The target was an HTH hxlR-type domain-containing protein from Pseudomonadota.

Target sequence: MTLNAKNDKYGCPVCEKIAREEGLMNDVDDTPYCPVEKTLSLIGGKYKALILWRLMEGPMRFSQLARIVTGATPRTLTRQLRELEDDHLVHRHVYAEVPVRVEYSLTPQGESIYPILASMYRWGSGYLKAHGKKVGCAMKPPAGMETEEEDEAAAA

Starting minibinder sequence: SKLSPDTEELIAIIKQLQEEHGDPPELIVMIIIDVIEIFIKRFIERGDEKQVKKFKKLLKKAKKILEEYEDDDEKLKEGIDELIEFLKQ

This is the structural model for those sequences.
Amino acid sequence: MTLNAKNDKYGCPVCEKIAREEGLMNDVDDTPYCPVEKTLSLIGGKYKALILWRLMEGPMRFSQLARIVTGATPRTLTRQLRELEDDHLVHRHVYAEVPVRVEYSLTPQGESIYPILASMYRWGSGYLKAHGKKVGCAMKPPAGMETEEEDEAAAA
Amino acid sequence: SKLSPDTEELIAIIKQLQEEHGDPPELIVMIIIDVIEIFIKRFIERGDEKQVKKFKKLLKKAKKILEEYEDDDEKLKEGIDELIEFLKQ
């Protein structure tokens, strides 16, 4: 008798083992993931960190994001946003009216990435300064950093 | 057959989305899917089972268009026209 009878798919432990081994029973992906590698895959790439950072300030329309992410084509931006939605970090809210209104916002899980991005900004800023480089980024400095880092204002 | 006010509203939304510059067809289909889901919720709350059934078929069609043609702007545009034609039936 199996103690895992809550999932009754095959009802026979031997049959379930065979189905799993043959790939017939693939409702759940139990492949282990490295947490750091997973986090990098979620926020990595050219634009996702910037999108998430700017959405910390509140909901934005596609056109507002397009002005921020100036190096991305509309197709690329759409794909980045779709991936962020699929990863449950961003929500697209549609107001069914004429004309339709569409806003992107962070999910609670997307908001929880703030400390990671803030730490990356702080570390990266220190790295740049240590190597004689100016900080220039469309991301605003994290809360609590000194305002004398004027280069972000010039990057606009 | 005859177009309900809800069907006319959705067609107007889709046509307005088609007229906007700069929005990729993939995004337009994604927005259409969201709007269809909003309409289905309205029909469920009203108890309009006929419209729920029709719009669930429309939703399935829209999702299939997105999955099959996400890399093909011209096919996505054709798919949007097909959604309008389905609504007019």
């Amino acid at each position: 008798m199996t103690l895992n009878a809550k999932n009754d798919k095959y009802g026979c432990p031997v049959c379930e083992k065979i189905a799993r081994e043959e790939g017939l029973m693939n409702d759940v992906d139990d492949t282990p993931y490295c947490p750091v590698e997973k986090t990098l895959s979620l926020i990595g790439g050219k634009y996702k960190a910037l999108i998430l950072w700017r959405l910390m300030e509140g909901p934005m329309r596609f056109s507002q994001l397009a002005r921020i992410v100036t190096g991305a084509t509309p197709r690329t931006l759409t794909r980045q946003l779709r991936e962020l939605e699929d990863d449950h970090l961003v929500h697209r809210h549609v107001y069914a009216e004429v004309p339709v209104r569409v806003e992107y916002s962070l999910t609670p899980q997307g908001e929880s990435i703030y400390p990671i991005l803030a730490s990356m900004y702080r570390w990266g800023s220190g790295y740049l300064k240590a190597h004689g480089k100016k900080v220039g980024c469309a991301m605003k400095p994290p809360a609590g950093m000194e305002t004398e880092e004027e280069d972000e204002a010039a990057a606009a | 057959s005859k177009l309900s006010p809800d069907t006319e509203e959705l067609i107007a939304i889709i046509k307005q989305l088609q007229e906007e510059h700069g929005d990729p067809p993939e995004l337009i289909v994604m927005i259409i899917i969201d709007v269809i889901e909003i309409f289905i919720k309205r029909f469920i709350e009203r108890g309009d089972e006929k419209q729920v059934k029709k719009f669930k078929k429309l939703l399935k069609k829209a999702k299939k268009i997105l999955e099959e043609y996400e890399d093909d702007d011209e096919k996505l545009k054709e798919g949007i026209d097909e959604l309008i034609e389905f609504l007019k039936q």

All structures and effects on binding described here were computed predictions, and none was measured in a laboratory.

The first mutant carried V35A and D72E. The binder's Val35 had grazed target Val94 and Ala96, and its Asp72 had grazed target Arg75. The mutant ranked about level with the starting design, which stayed the parent. Ala35 made no lasting contact, Glu72 remained marginal, and binder Arg42 gained a hydrogen bond to the target's Ala96 backbone. Both substituted positions seemed peripheral.

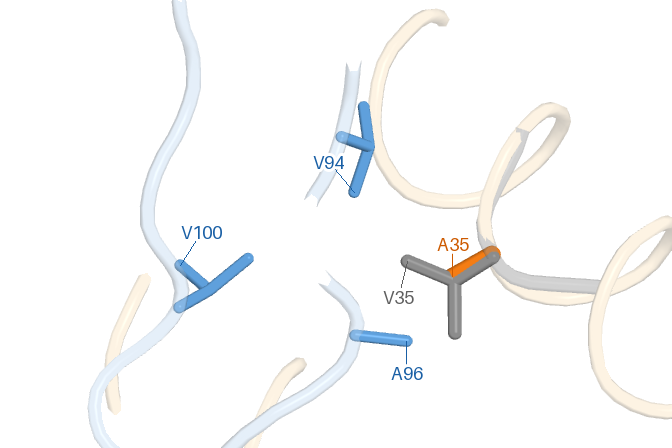
V35A beside target Val94 and Ala96, with the old side chain gray, the new one orange and target residues blue. Dashes in these pictures mark polar contacts in a single prediction; the description keeps to bonds found in a majority of the models.

I31Y, D34L and L66M came next. Ile31 had rested on target Val94 and Val102, Asp34 had touched target Val94 and salt-bridged Arg92, and Leu66 had met target Arg82. This mutant ranked far lower and could not be placed reliably. Losing the salt bridge or crowding the valines with tyrosine may have been responsible.

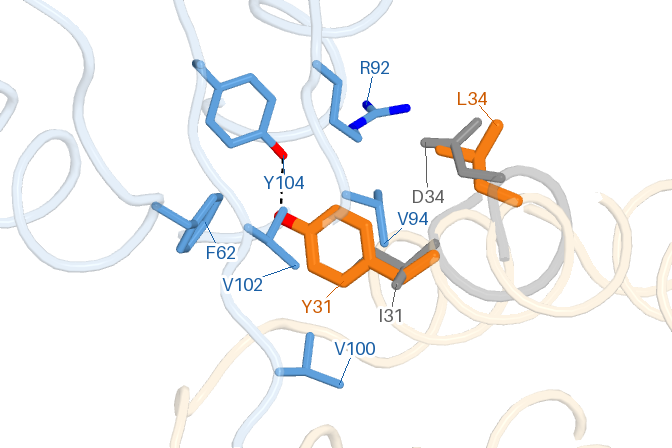
I31Y and D34L with target Arg92, Val94 and Val102.

E26D, M30L and I38K all changed the binder's second helix. Glu26 had lain against target Thr78 and Arg79 and salt-bridged Arg79 and Arg82, Met30 had contacted target Arg82 and Arg92, and Ile38 had covered target Ala96. The result ranked far lower, with no dependable pose. A shorter acid might have missed the arginines, and lysine put a charge at a nonpolar contact.

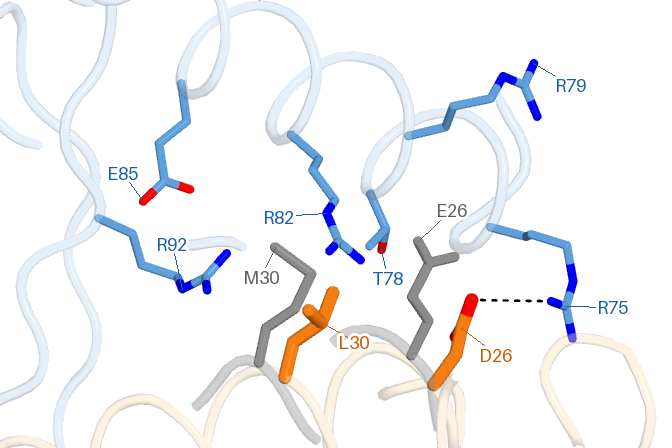
M30L and E26D with target Arg79, Arg82 and Arg92.

Another mutant combined L17F, P24K and E26I. Leu17 had touched target Val100, Pro24 had sat against target Phe62 and Pro74, and Glu26 had paired with the target's arginines. It ranked far below the parent, and its placement was uncertain. Removing an acid while adding a lysine probably suited this positively charged surface poorly.

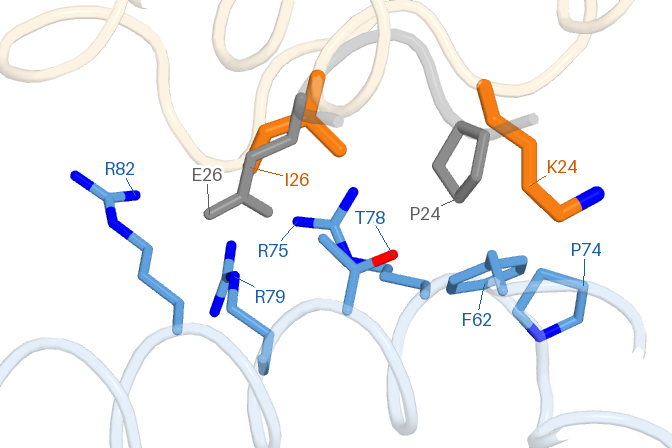
E26I and P24K, laid onto the parent's pose, with target Phe62, Pro74, Arg79 and Arg82.

I13N, Q16W and V35Y were tried together. Besides the marginal Val35, they replaced Ile13, which had contacted target Ala96, Val98 and Val100, and Gln16, which had touched target Pro99 and hydrogen-bonded to the Val100 backbone. The mutant ranked lower. No trustworthy pose emerged, but the fit to this largely nonpolar target loop may have suffered.

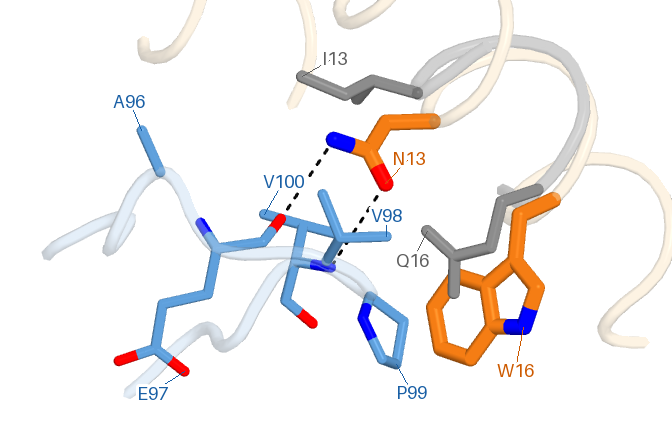
I13N and Q16W along the target loop from Ala96 to Val100.

M30L was then paired with V35A. Met30 had leaned on target Arg82 and Arg92, while Val35 lay at the interface's edge. The pair ranked higher and became the parent. Leu30 kept the Arg82 contact and a hydrogen bond from its own backbone to Arg92, and Ala35 had no stable partner. Since V35A had appeared in a neutral mutant, the less flexible leucine was the likelier contributor, though it was never tested alone.

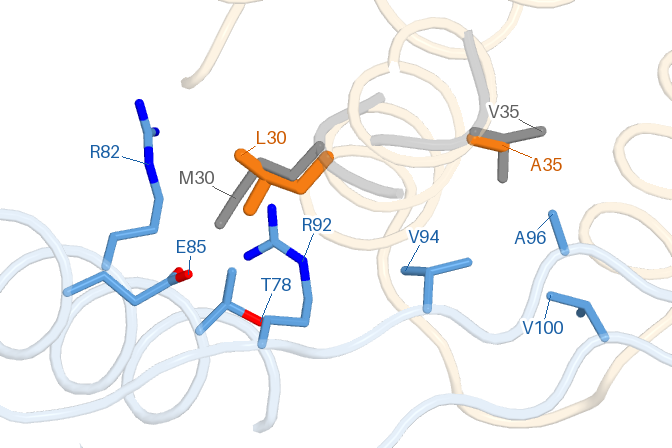
M30L and V35A with target Arg82, Arg92, Val94 and Ala96.

G22M, D34Q and E70R followed. Gly22 had brushed target Pro74, Asp34 had salt-bridged target Arg92, and Glu70 had done so with target Arg79 and Arg82. This combination ranked lower. Met22 stayed marginal, Gln34 hydrogen-bonded to Arg92 without pairing charges, and Arg70 brought a positive charge near Arg82. Binder Glu26 and Asp71 also lost their salt bridges to Arg79, so poorer charge matching was the likely cause.

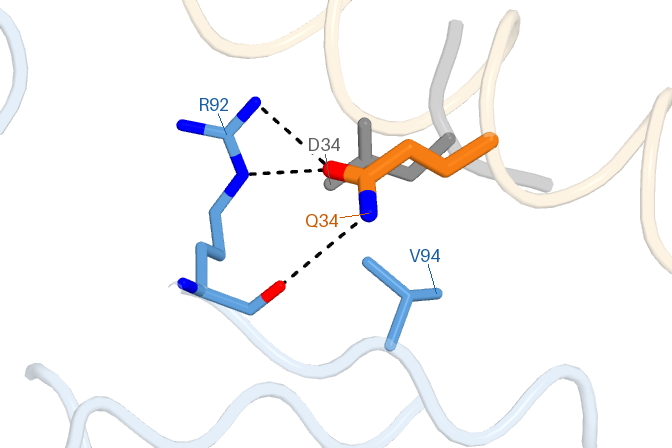
D34Q with target Arg92 and Val94.

E26D and I31L altered the glutamate bridging target Arg79 and Arg82 and the isoleucine on target Val94 and Val102. The mutant ranked far lower and had no reliable placement. Both substitutions preserved chemical character, suggesting that reach or shape mattered at one or both sites.

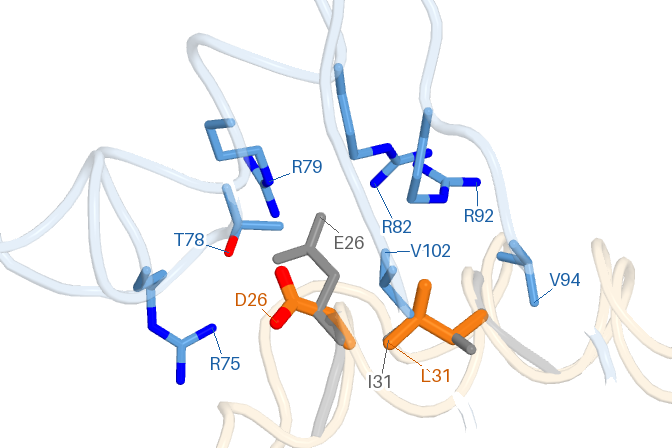
E26D and I31L, laid onto the parent's pose, with target Arg79, Arg82, Val94 and Val102.

D23L and Q51N replaced Asp23, which had skimmed target Phe62, and Gln51, which had no persistent target contact. Ranking higher, this mutant became the parent. Leu23 still only skimmed Phe62 and Asn51 found no partner, so the contacts did not explain the gain.

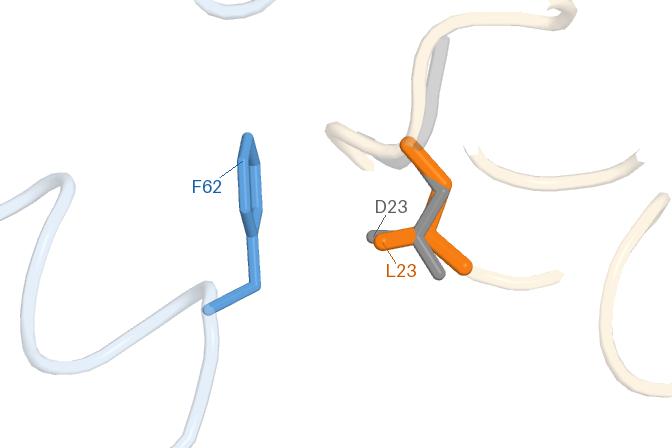
D23L beside target Phe62.

The next mutant carried Q16W, L30F and L66V. Gln16 had contacted target Pro99 and Val100, Leu30 had pressed on target Arg82, and Leu66 had just reached that arginine. It ranked far lower. Trp16 spread onto target Val98 but lost the hydrogen bond to the Val100 backbone, Phe30 reached target Thr78, and Val66 fell out of contact. Binder Glu26 lost its packing and its Arg82 salt bridge, so the added bulk may have cost more useful polar interactions.

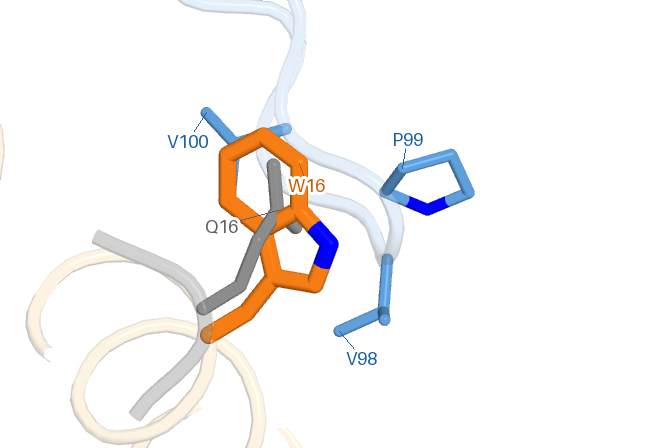
Q16W with target Val98, Pro99 and Val100.

E26D was also combined with L27I. Glu26 had engaged target Thr78, Arg79 and Arg82, and Leu27 had lain against target Phe62. The pair ranked far lower, leaving the pose unresolved. Every mutant containing Asp26 had fared this way, which pointed to a need for glutamate's length without isolating it.

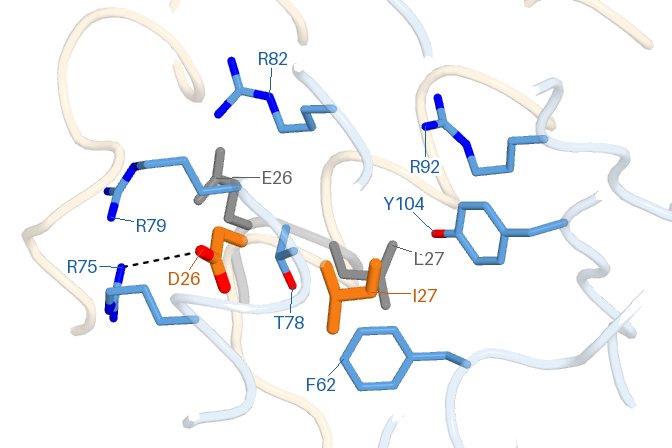
E26D and L27I with target Phe62, Thr78, Arg79 and Arg82.

E9L, H21P and Y69H changed outlying positions. Glu9 had lightly touched target Ala96, Glu97 and Val98, whereas His21 and Tyr69 had no regular target partners. The mutant ranked higher and took over as parent. Leu9 settled against Glu97 and Val98, and binder Phe39 against Ala96, although binder Arg42 and Asp71 lost hydrogen bonds to the target. Replacing an acid near Glu97 with a nonpolar residue plausibly helped, but the other substitutions may have contributed.

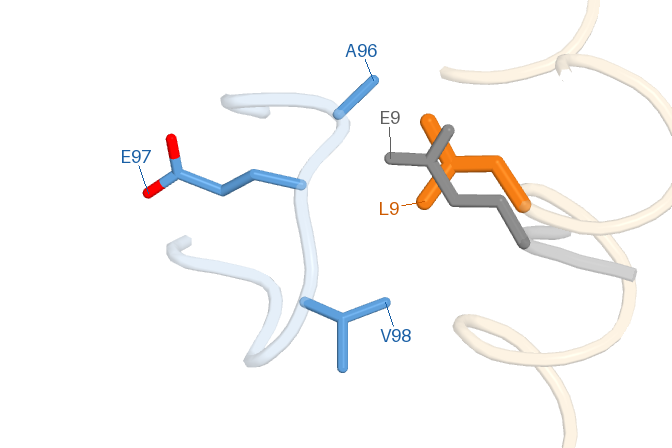
E9L with target Ala96, Glu97 and Val98.

L30I, I31M and E70M were made together. Leu30 had touched target Arg82, Ile31 had spanned target Val94 and Val102, and Glu70 had salt-bridged Arg82. The design ranked lower than its parent. Ile30 added contact with target Arg92, but Met31 kept only Val102, Met70 made only glancing contacts, and binder Glu26 left target Thr78. The lost salt bridge and reduced valine packing were likely reasons.

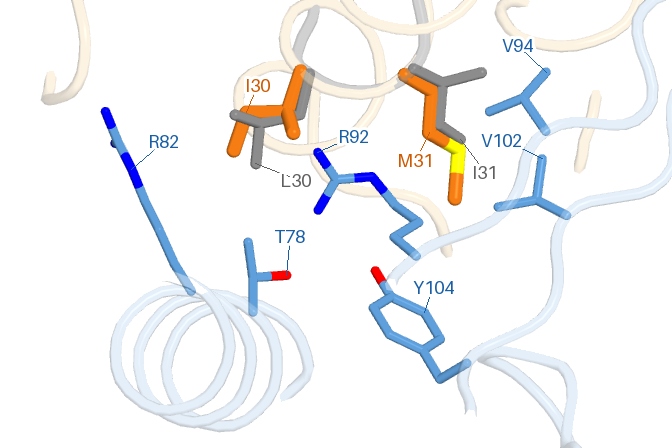
I31M and L30I with target Arg82, Arg92, Val94 and Val102.

L17W and D34V replaced the leucine on target Val100 and the aspartate paired with target Arg92. This mutant ranked far lower, and no credible pose was found. Valine could not keep the salt bridge, and tryptophan may have been too large.

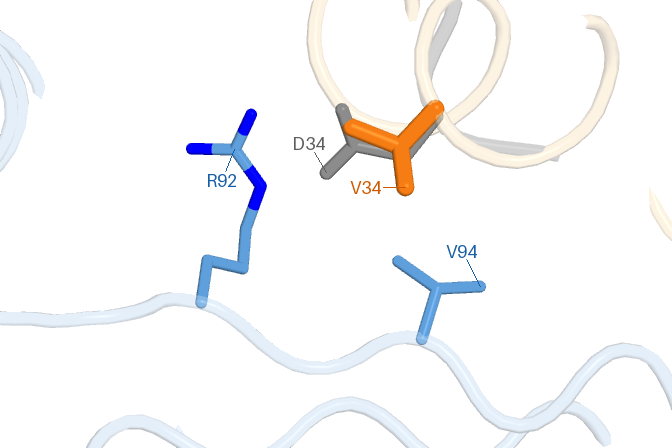
D34V, laid onto the parent's pose, with target Arg92 and Val94.

I13Q and Q16N changed the binder's first helix. Ile13 had contacted target Ala96, Glu97 and Val100, and Gln16 had hydrogen-bonded to the Val100 backbone. The two together ranked far lower. Gln13 hydrogen-bonded to the Ala96 and Glu97 backbones, Asn16 only grazed target Val98 and Pro99, and binder Leu9 and Phe39 lost packing contacts. The new bonds apparently could not replace nonpolar packing and Gln16's reach.

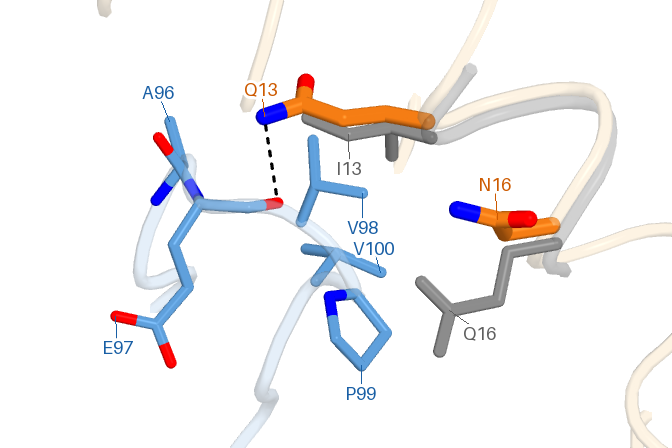
I13Q and Q16N with target Ala96, Glu97, Pro99 and Val100.

The best design carried E9L, H21P, D23L, M30L, V35A, Q51N and Y69H. It ranked far higher than the start, and its interface was predicted with confidence.

Final sequence: SKLSPDTELLIAIIKQLQEEPGLPPELIVLIIIDAIEIFIKRFIERGDEKNVKKFKKLLKKAKKILEEHEDDDEKLKEGIDELIEFLKQ

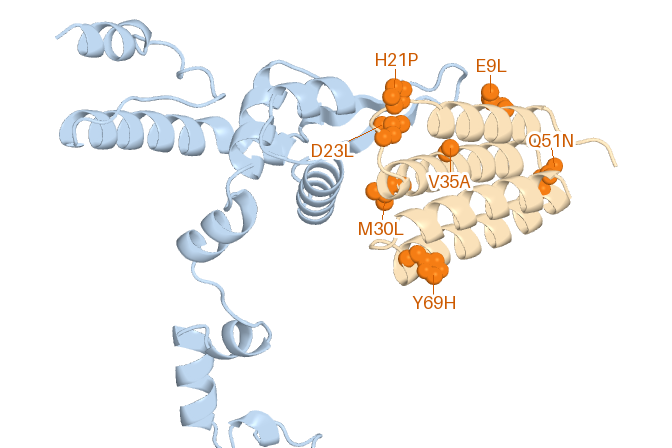
The final complex, with the target pale blue, the binder pale orange and side chains that differ from the start as orange spheres.

The predictions favored binder acids facing the target's arginines: Glu26 at Arg79 and Arg82, Asp34 at Arg92, Glu70 at Arg82 and Asp71 at Arg79. They also favored moderately sized nonpolar residues nearby, with Pro24 and Leu27 on target Phe62, Leu30 on target Arg82, and Ile31 on target Val94 and Val102. The target's Ala96 to Val100 loop was best matched by the binder's nonpolar Leu9, Ile13, Leu17, Ile38 and Phe39, with Gln16 reaching its backbone.

Gains came from mutants that changed the periphery or conservatively replaced Met30. Although grouped substitutions left individual effects uncertain, the predictions disfavored shortening Glu26, removing the acids that paired with arginines, replacing Ile31, making position 13 polar, or putting aromatic bulk at binder positions 16, 17 and 30.